Fitting an antibody to a charged and aromatic helical surface

How does an antibody grip a surface where positive charges, negative charges and aromatic rings lie side by side? Charged groups give up water reluctantly unless a partner awaits them, while rings and hydrocarbon chains tend to prefer cover. That was the problem posed by a largely helical site on our target, an HTH merR-type domain-containing protein.

The target sequence was: MEVIENAEYVTIGELVRLTGVRYSTLKFYTEEDMLHFEQAEENLTRRYKRAETLERILLIKKLKENGLSIPQIKEEIE

The starting antibody Fv was: VH: QVQLVQSGAEVKKPGASVKVSCKASGYTFDDFFIVWVRQAPRQGLEWMGEINPARSTTRLNQKFKDRVTMTRDTSTSTVYMELSSLRSEDTAVYYCAREGDASELAYWGQGTLVTVSS VL: DIVMTQTPLSLSVTPGQPASISCRSSQSLLDDFGRNSLYWYLHKPGQPPQLLIYLASNRASGVPDRFSGSGSGTDFTLKISRVEAEDVGVYYCMQGREEPYTFGGGTKVEIK

In silico complex, binder last:
């Protein structure tokens, strides 16, 4: 747990631990190009820049709390 | 593979509490939410709520909010559901389940029968 | 709360014949991306529920292709092309669109 707080890159499971957002939601955001990831090879674990991704997830949550739809949120974070 | 093993059957008197455990294995415990569902005799399935084991945060069906507590122990990969102020209508089989990639309830524990009788 | 209504309440089916179960919701189950948050489960006596169909039409891993789901919005159907003895149990639909998540009342399937 503490190790991932300082890592430059994190996995989707580490994002669940850092953000409290459920795995299926983070996977959905990834598949909708709302979260950016790096992948060294096909079928290898997706890696997310920790600070950038945490900020993006918090922004998405705030926009949802303000009543924006997912399409509206996607426009906002482009 | 993914397994959820629950504690054994319980017999309780009205007004008591029951605490059911659900031990997870075969995956990273903190990665997925655990959902609790029950089924009373002659009734269908009922969603009770869910817990995020990574943060110990919950979302509860308002029907049970005052009487249900969900907790976890990361060292043993176990979640708990405690239902207080038991009544005869709380007699049911209680299940834990883990969500899959699309929020479906893909993996289920074997169930725990709780009987509330005078 | 979203009310889920299943019909029929029970079916008695000759082995090898088809079966069809209807599930209707009091509100649309479509999300912003056109996905239907509708799930089908089979509950056999003495076993935990098992997932059959997720997001209205996708078969879960290990589920035979004789099971199929269809529908959108508020009207959904589970079909079994050829009922077998192992398919006996109570079938439930469930919505995951809005908390509290709710199940249909169930459809009991028996072999005649």
């Amino acid at each position: 747990m503490e190790v991932i707080e300082n890592a430059e890159y994190v996995t989707i499971g580490e994002l669940v631990r850092l953000t409290g957002v459920r795995y299926s939601t983070l996977k959905f955001y990834t598949e909708e190009d709302m979260l950016h990831f790096e992948q060294a090879e096909e079928n290898l674990t997706r890696r997310y820049k920790r600070a950038e991704t945490l900020e993006r997830i918090l922004l998405i949550k705030k926009l949802k709390e303000n009543g924006l739809s997912i399409p509206q949120i996607k426009e906002e974070i482009e | 593979q993914v397994q959820l093993v629950q504690s054994g059957a319980e017999v309780k008197k009205p007004g008591a509490s029951v605490k059911v455990s659900c031990k997870a294995s075969g995956y990273t415990f903190d990665d997925f939410f655990i959902v609790w569902v029950r089924q009373a005799p002659r009734q269908g399935l009922e969603w009770m709520g869910e817990i995020n084991p990574a943060r110990s945060t919950t979302r509860l069906n308002q029907k049970f909010k005052d009487r249900v507590t969900m907790t976890r122990d990361t060292s043993t990969s176990t979640v708990y559901m405690e239902l207080s102020s038991l009544r005869s209508e709380d007699t049911a089989v209680y299940y834990c389940a883990r969500e899959g990639d699309a929020s479906e309830l893909a993996y289920w524990g074997q169930g725990t029968l709780v009987t509330v009788s005078s | 709360d979203i009310v889920m209504t299943q019909t029929p309440l029970s079916l008695s089916v000759t082995p090898g014949q088809p079966a069809s179960i209807s599930c209707r919701s009091s509100q649309s189950l479509l999300d912003d991306f056109g996905r239907n948050s509708l799930y089908w489960y089979l509950h056999k006596p003495g076993q935990p529920p098992q997932l059959l169909i997720y997001l209205a039409s996708n078969r879960a891993s290990g589920v035979p292709d004789r099971f199929s789901g269809s529908g959108s919005g508020t009207d959904f159907t589970l079909k079994i092309s050829r009922v077998e003895a192992e398919d006996v149990g109570v079938y439930y639909c469930m919505q995951g669109r809005e908390e509290p998540y709710t199940f249909g009342g169930g459809t009991k399937v028996e072999i005649k």

Antibody residues carry the label VH or VL, and numbering runs sequentially along each chain, with no antibody scheme applied. Every structure and every change in binding came from computation, and none was measured at the bench. Each round was built on, and compared with, the best design so far, which I'll call the current lead.

Round one combined VH N52→F and VH A54→G in CDR-H2, and was predicted to impair binding severely. VH N52 had hydrogen-bonded to the backbone of target G20, while VH A54 rested against target R17. Phenylalanine cannot make that bond and glycine lacks the methyl group, so either loss could have mattered. The variant could not be placed reliably on the target, and the starting design stayed.

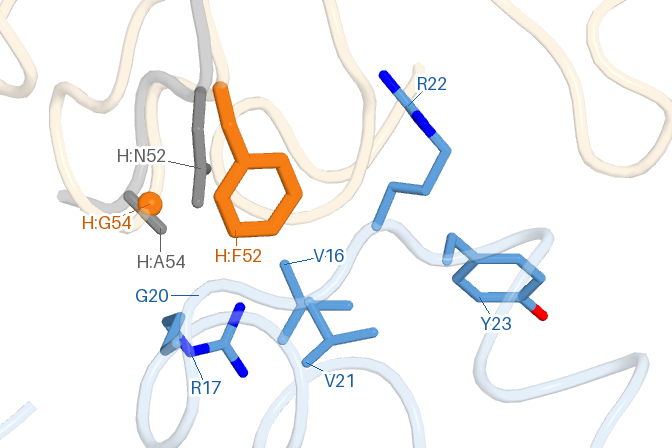
VH N52→F and VH A54→G are overlaid on the earlier pose near target R17 and G20, with old side chains gray, new ones orange and target residues blue. Dashes in these pictures mark polar contacts in a single prediction; the text goes by what most predictions agree on, which may be fewer bonds.

In round two, VL F33→L in CDR-L1 left predicted binding essentially unchanged. The phenylalanine had lain against target F28, E32 and I70, and leucine kept F28 and I70. An aromatic ring seemed dispensable for covering that hydrophobic patch, but the swap was not kept.

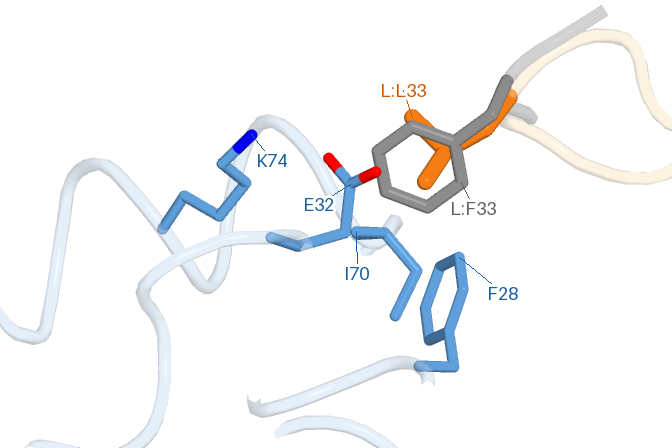
VL F33→L is shown beside target F28, E32 and I70.

Round three, VH D101→Q in CDR-H3, also made little difference to predicted binding. A salt bridge to target K27 became a hydrogen bond, and the longer side chain reached target Y23. The added packing may have offset the lost charge. The current lead stood.

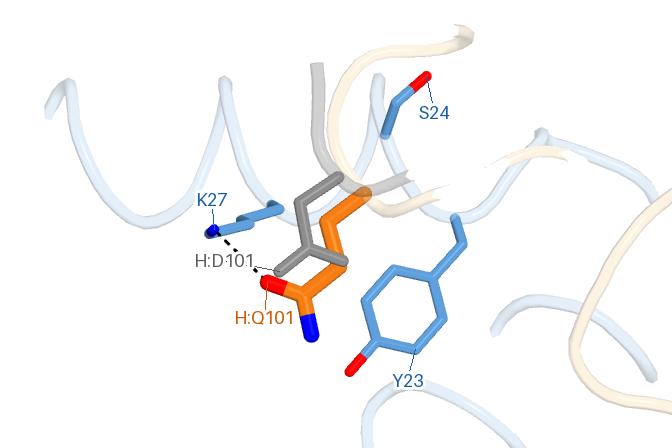
VH D101→Q appears with target Y23, S24 and K27.

Round four tried VL F33→W, and modelled binding held about level. Tryptophan retained target F28 and I70, gave up E32, and reached M34 and K74. Touching new surface brought no evident advantage, so phenylalanine remained.

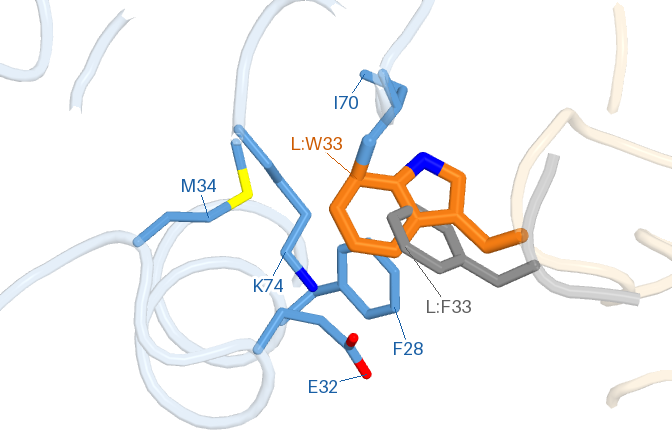
VL F33→W is drawn among target F28, M34, I70 and K74.

Round five paired VH D31→E in CDR-H1 with VH D101→E, and was predicted to improve binding greatly. Each swap kept the negative charge and added a methylene group. VH E31 still touched target G13, but lay against target R17 where the aspartate had formed a salt bridge. VH E101 preserved the salt bridge to target K27 while reaching Y23, and VL F33 picked up target Y29. Longer acids apparently fitted better, though this round alone could not divide the credit. The variant became the current lead.

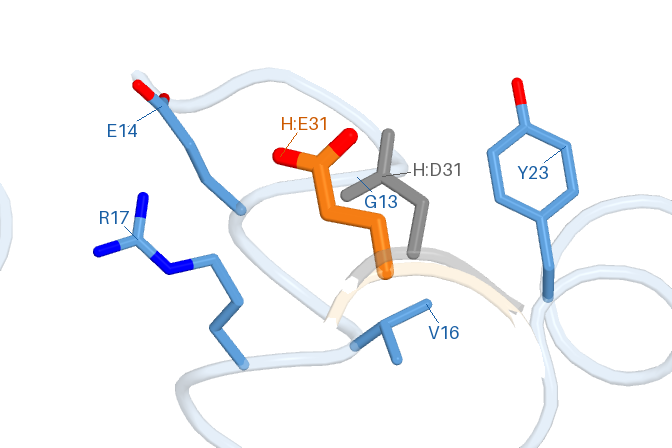
VH D31→E is shown near target G13 and R17.

Round six made the single reversal VH E31→D, which was predicted to impair binding. Aspartate recovered the salt bridge to target R17 but lost the packing against G13 and R17. New contacts from VH A54 to target V16 and from VH R55 to the target R17 backbone did not compensate. This isolated a contribution from VH E31, which stayed, and suggested that close fit mattered more here than ion pairing.

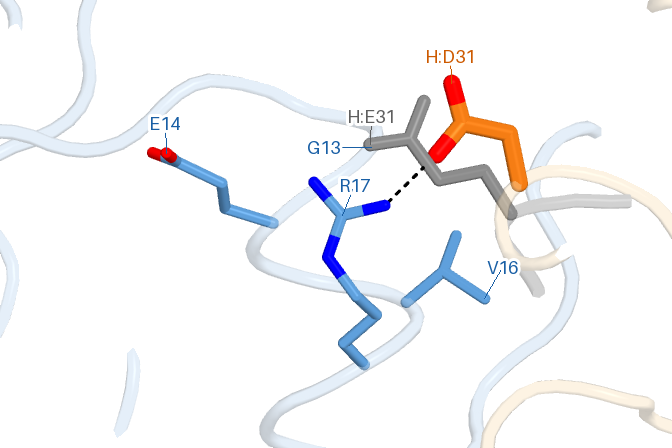
VH E31→D appears alongside target G13, V16 and R17.

In round seven came VH D30→L in CDR-H1, with a predicted improvement in binding. Both side chains leaned on target R17, so the contacts alone did not explain the gain. Leucine may have better suited the hydrocarbon stretch of that arginine. It was carried forward.

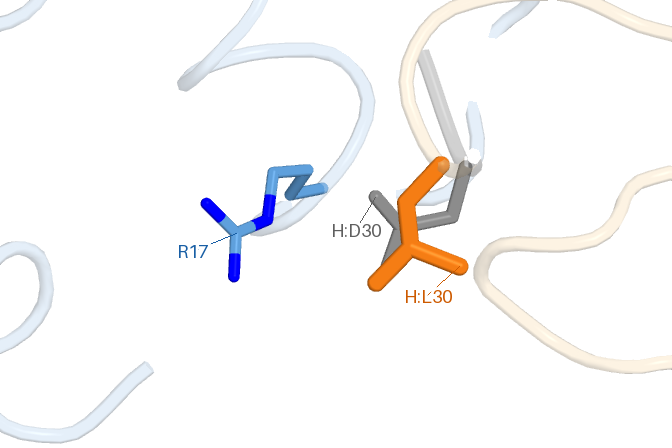
VH D30→L is drawn next to target R17.

Round eight joined VH E31→D to VH E101→Y, a pair predicted to impair binding sharply. No dependable complex emerged. The first swap had already proved unfavorable alone, and the second put a bulky, neutral ring where an acid had paired with target K27, plausibly adding to the damage. Both glutamates were retained.

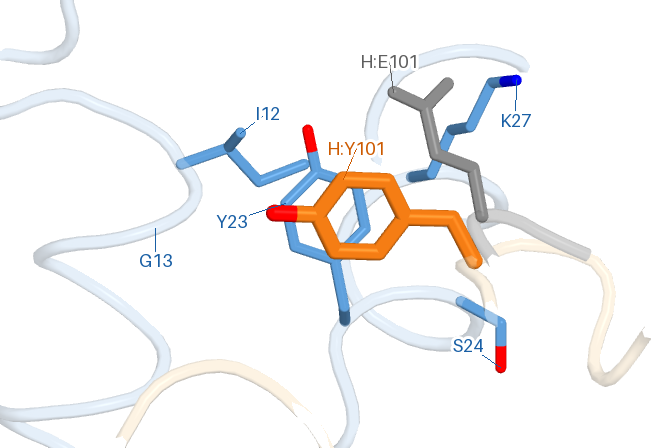
VH E101→Y is superimposed on the earlier pose near target Y23 and K27.

For round nine, VH L30→W came with VL L55→F in CDR-L2, and together they were expected to impair binding. Tryptophan still met target R17, but VH E31 lost its packing there, and VH R55 traded a backbone hydrogen bond at target T19 for one at R17. VL L55 had grazed target F28, whereas phenylalanine found no lasting contact. The large indole may have disturbed its neighbors, although neither swap was tested alone. Both were dropped.

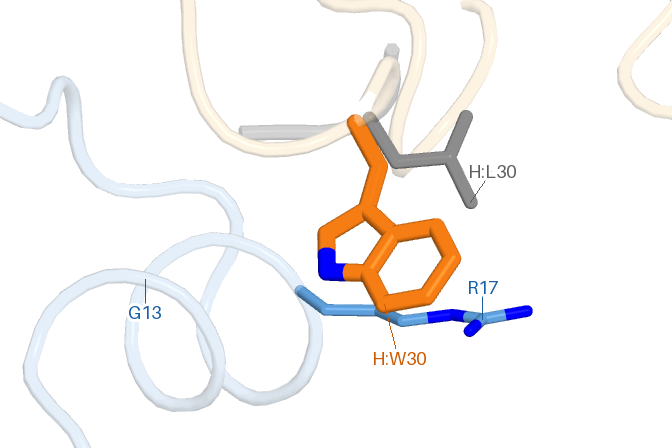
VH L30→W is shown with target G13 and R17.

Round ten introduced VH F32→Y in CDR-H1 and VL D32→Y in CDR-L1, and predicted binding was heavily impaired. VH F32 had sat against target Y23, while VL D32 only brushed target I70. An added hydroxyl might have been awkward at the former position, or added bulk and lost charge at the latter. The modelled arrangement was too uncertain to tell, and the current lead held.

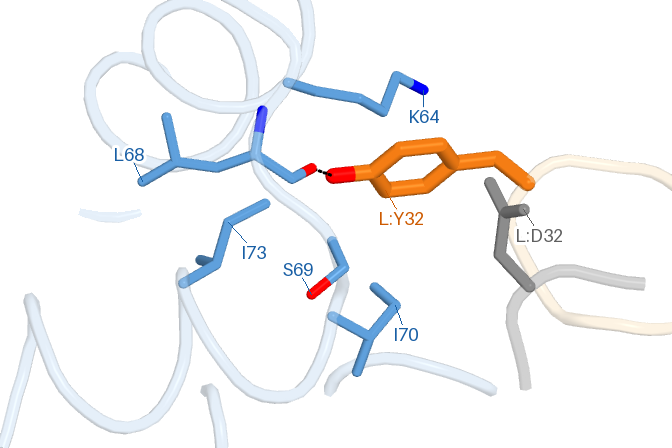
VL D32→Y appears near target L68, S69 and I70.

Round eleven, VH S103→A in CDR-H3 with VL D31→N in CDR-L1, was predicted to improve binding. Alanine gave up a hydrogen bond to target S24 and kept only a glancing contact. VL N31 skimmed target F28, as the aspartate had, while VL L55 settled against that ring. Shedding a hydroxyl or a charge may have made the surface easier to bury, but their separate effects were unknown. Both swaps entered the current lead.

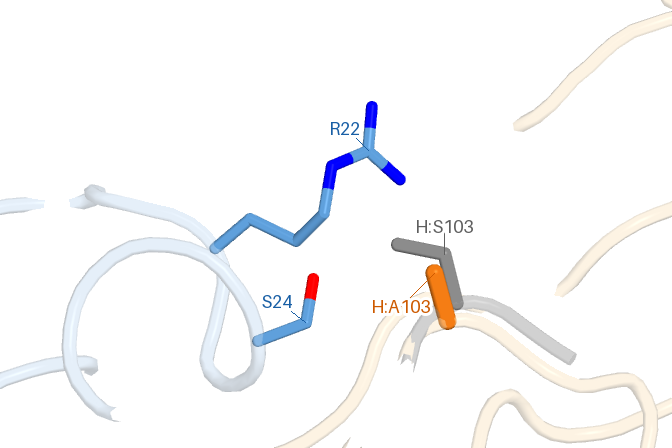
VH S103→A is drawn beside target R22 and S24.

In round twelve, VH T28→Y in CDR-H1 and VH E101→T were computed to impair binding. The tyrosine lost the faint contact that VH T28 had made with target R17. VH T101 still touched target Y23 and K27, but offered the lysine a hydrogen bond in place of a salt bridge. That probably cost something, even though VH E31 gained a salt bridge to target R17. Neither swap survived.

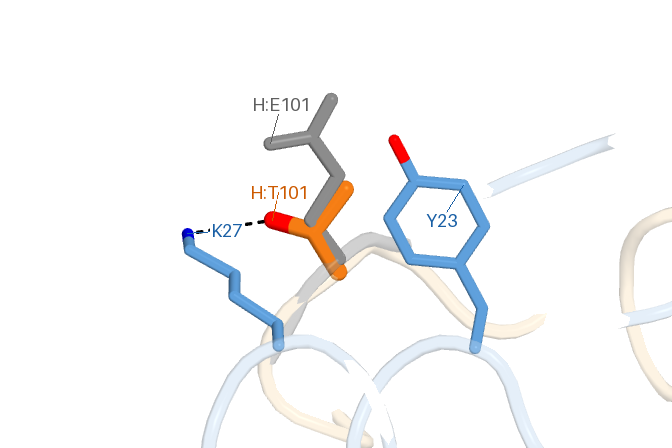
VH E101→T is shown with target Y23 and K27.

Round thirteen brought VH E50→R in CDR-H2 together with VL D32→P, and the prediction was a drastic impairment of binding. VH E50 had formed a salt bridge with target R22, so reversing its charge probably introduced repulsion. Proline could also have distorted CDR-L1 near target I70. No trustworthy pose was available to check either idea, and the pair was discarded.

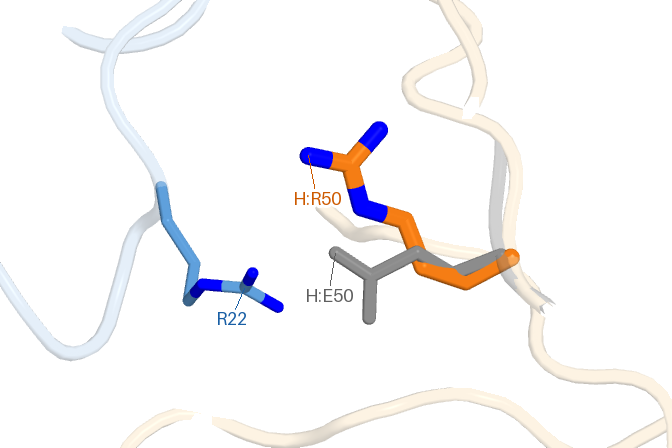
VH E50→R is laid over the earlier pose beside target R22.

The swaps in round fourteen, VH E101→D and VL L55→E, were predicted to impair binding. The shorter acid kept its contacts with target Y23 and K27, salt bridge included. VL E55, however, scarcely reached target F28, which leucine had covered. A charge beside that ring was a plausible cause, though the shortening could have contributed. The current lead was unchanged.

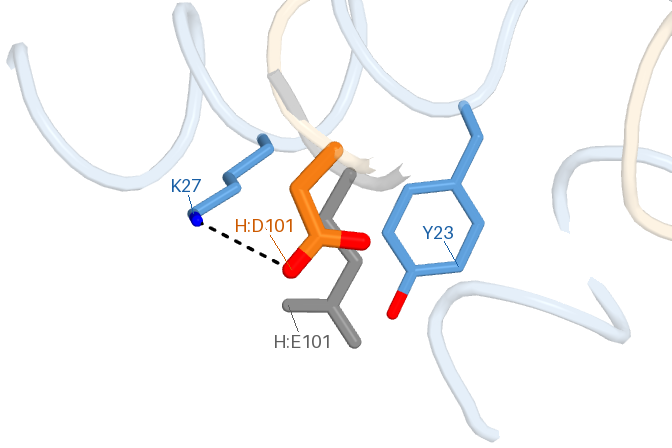
VH E101→D appears beside target Y23 and K27.

Round fifteen coupled VH E101→D with VL R35→W in CDR-L1, and modelled binding was greatly impaired. In the current lead, VL R35 lay against target F28 and formed salt bridges with target E31 and E32. Tryptophan could offer a flat face but no positive charge. That likely hurt, although its effect was not separated from that of the shorter acid at target K27. The variant had no convincing placement and was set aside.

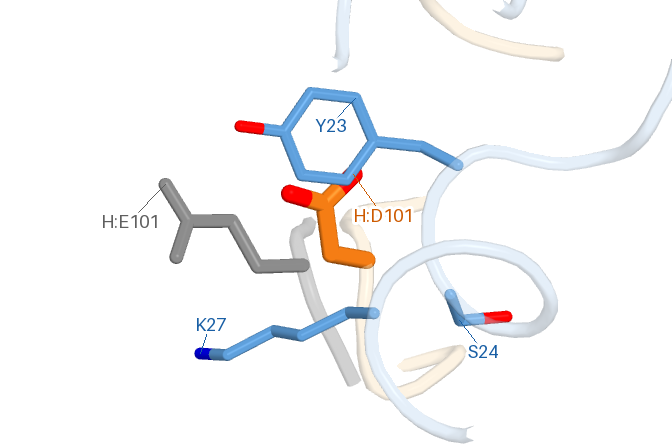
VH E101→D is overlaid on the earlier pose with target Y23, S24 and K27.

Round sixteen made one swap, VL D32→K, which was predicted to impair binding profoundly. The aspartate had only a marginal contact with target I70, and the variant gave no reliable complex, so direct contacts did not explain the result. Perhaps the acid supported the loop's shape or its local charge balance. It stayed in place.

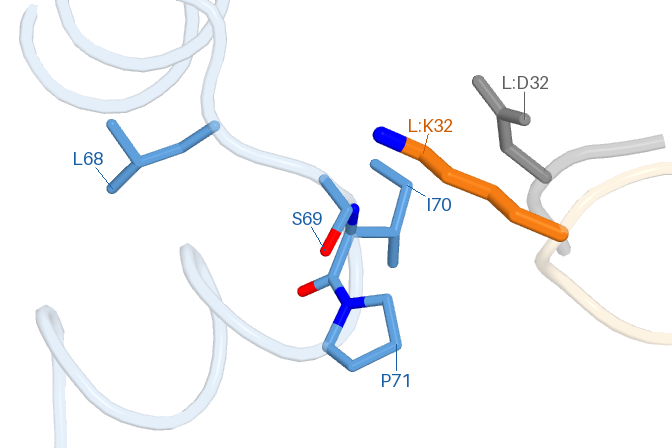
VL D32→K is superimposed on the earlier pose near target S69, I70 and P71.

In round seventeen, VH L30→W and VH F33→Q, both in CDR-H1, were expected to impair binding severely. VH L30 had rested on target R17, and VH F33 on target R22. An aromatic face can attract an arginine's positive charge, and glutamine would have forfeited that interaction. With the pose uncertain and tryptophan also present, the blame could not be assigned. Neither swap was kept.

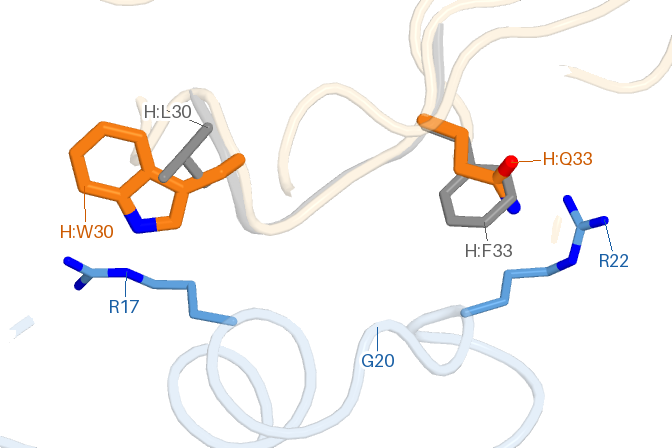
VH L30→W and VH F33→Q are laid over the earlier pose with target R17, G20 and R22.

The best design overall was the one from round eleven. It carried VH D30→L, VH D31→E, VH D101→E, VH S103→A and VL D31→N, and was predicted to bind far better than the start.

Its sequence was: VH: QVQLVQSGAEVKKPGASVKVSCKASGYTFLEFFIVWVRQAPRQGLEWMGEINPARSTTRLNQKFKDRVTMTRDTSTSTVYMELSSLRSEDTAVYYCAREGEAAELAYWGQGTLVTVSS VL: DIVMTQTPLSLSVTPGQPASISCRSSQSLLNDFGRNSLYWYLHKPGQPPQLLIYLASNRASGVPDRFSGSGSGTDFTLKISRVEAEDVGVYYCMQGREEPYTFGGGTKVEIK

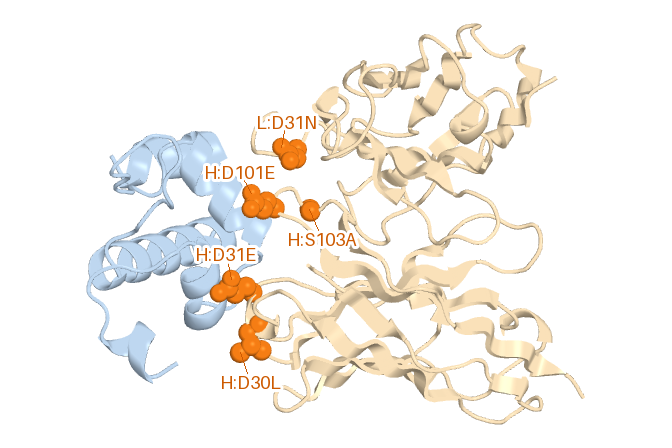
The whole final complex is shown with the target pale blue, the binder pale orange and the side chains that differ from the start as orange spheres.

So what did this target want from a binder? The predictions favored meeting its basic residues with both charge and packing. Target R22 was held by the acids VH E50 and VH E99 and the ring of VH F33. Target K27 paired with glutamate at VH 101, which also joined the aromatic VH F32 against target Y23. Around target R17, leucine at VH 30 and glutamate at VH 31 each outperformed aspartate. Nearby, VH N52 and VH R55 supplied hydrogen bonds to the target backbone from L18 to G20.

On the light chain, the predictions favored hydrophobic cover for target F28, with leucine at VL 55 and phenylalanine at VL 33, where leucine or tryptophan did about as well. Arginine at VL 35 served both that ring and the target's neighboring acids. Alanine at VH 103 and asparagine at VL 31 were favored as a pair.

The clearest things to avoid were lysine in place of VL D32, despite its slight contact, and shortening VH E31. With less certainty, because those swaps came in pairs, the predictions also argued against reversing the charge at VH 50, removing it at VH 101 or VL 35, placing an acid at VL 55, losing the ring at VH 33, and putting large aromatics at VH 30 or VH 52.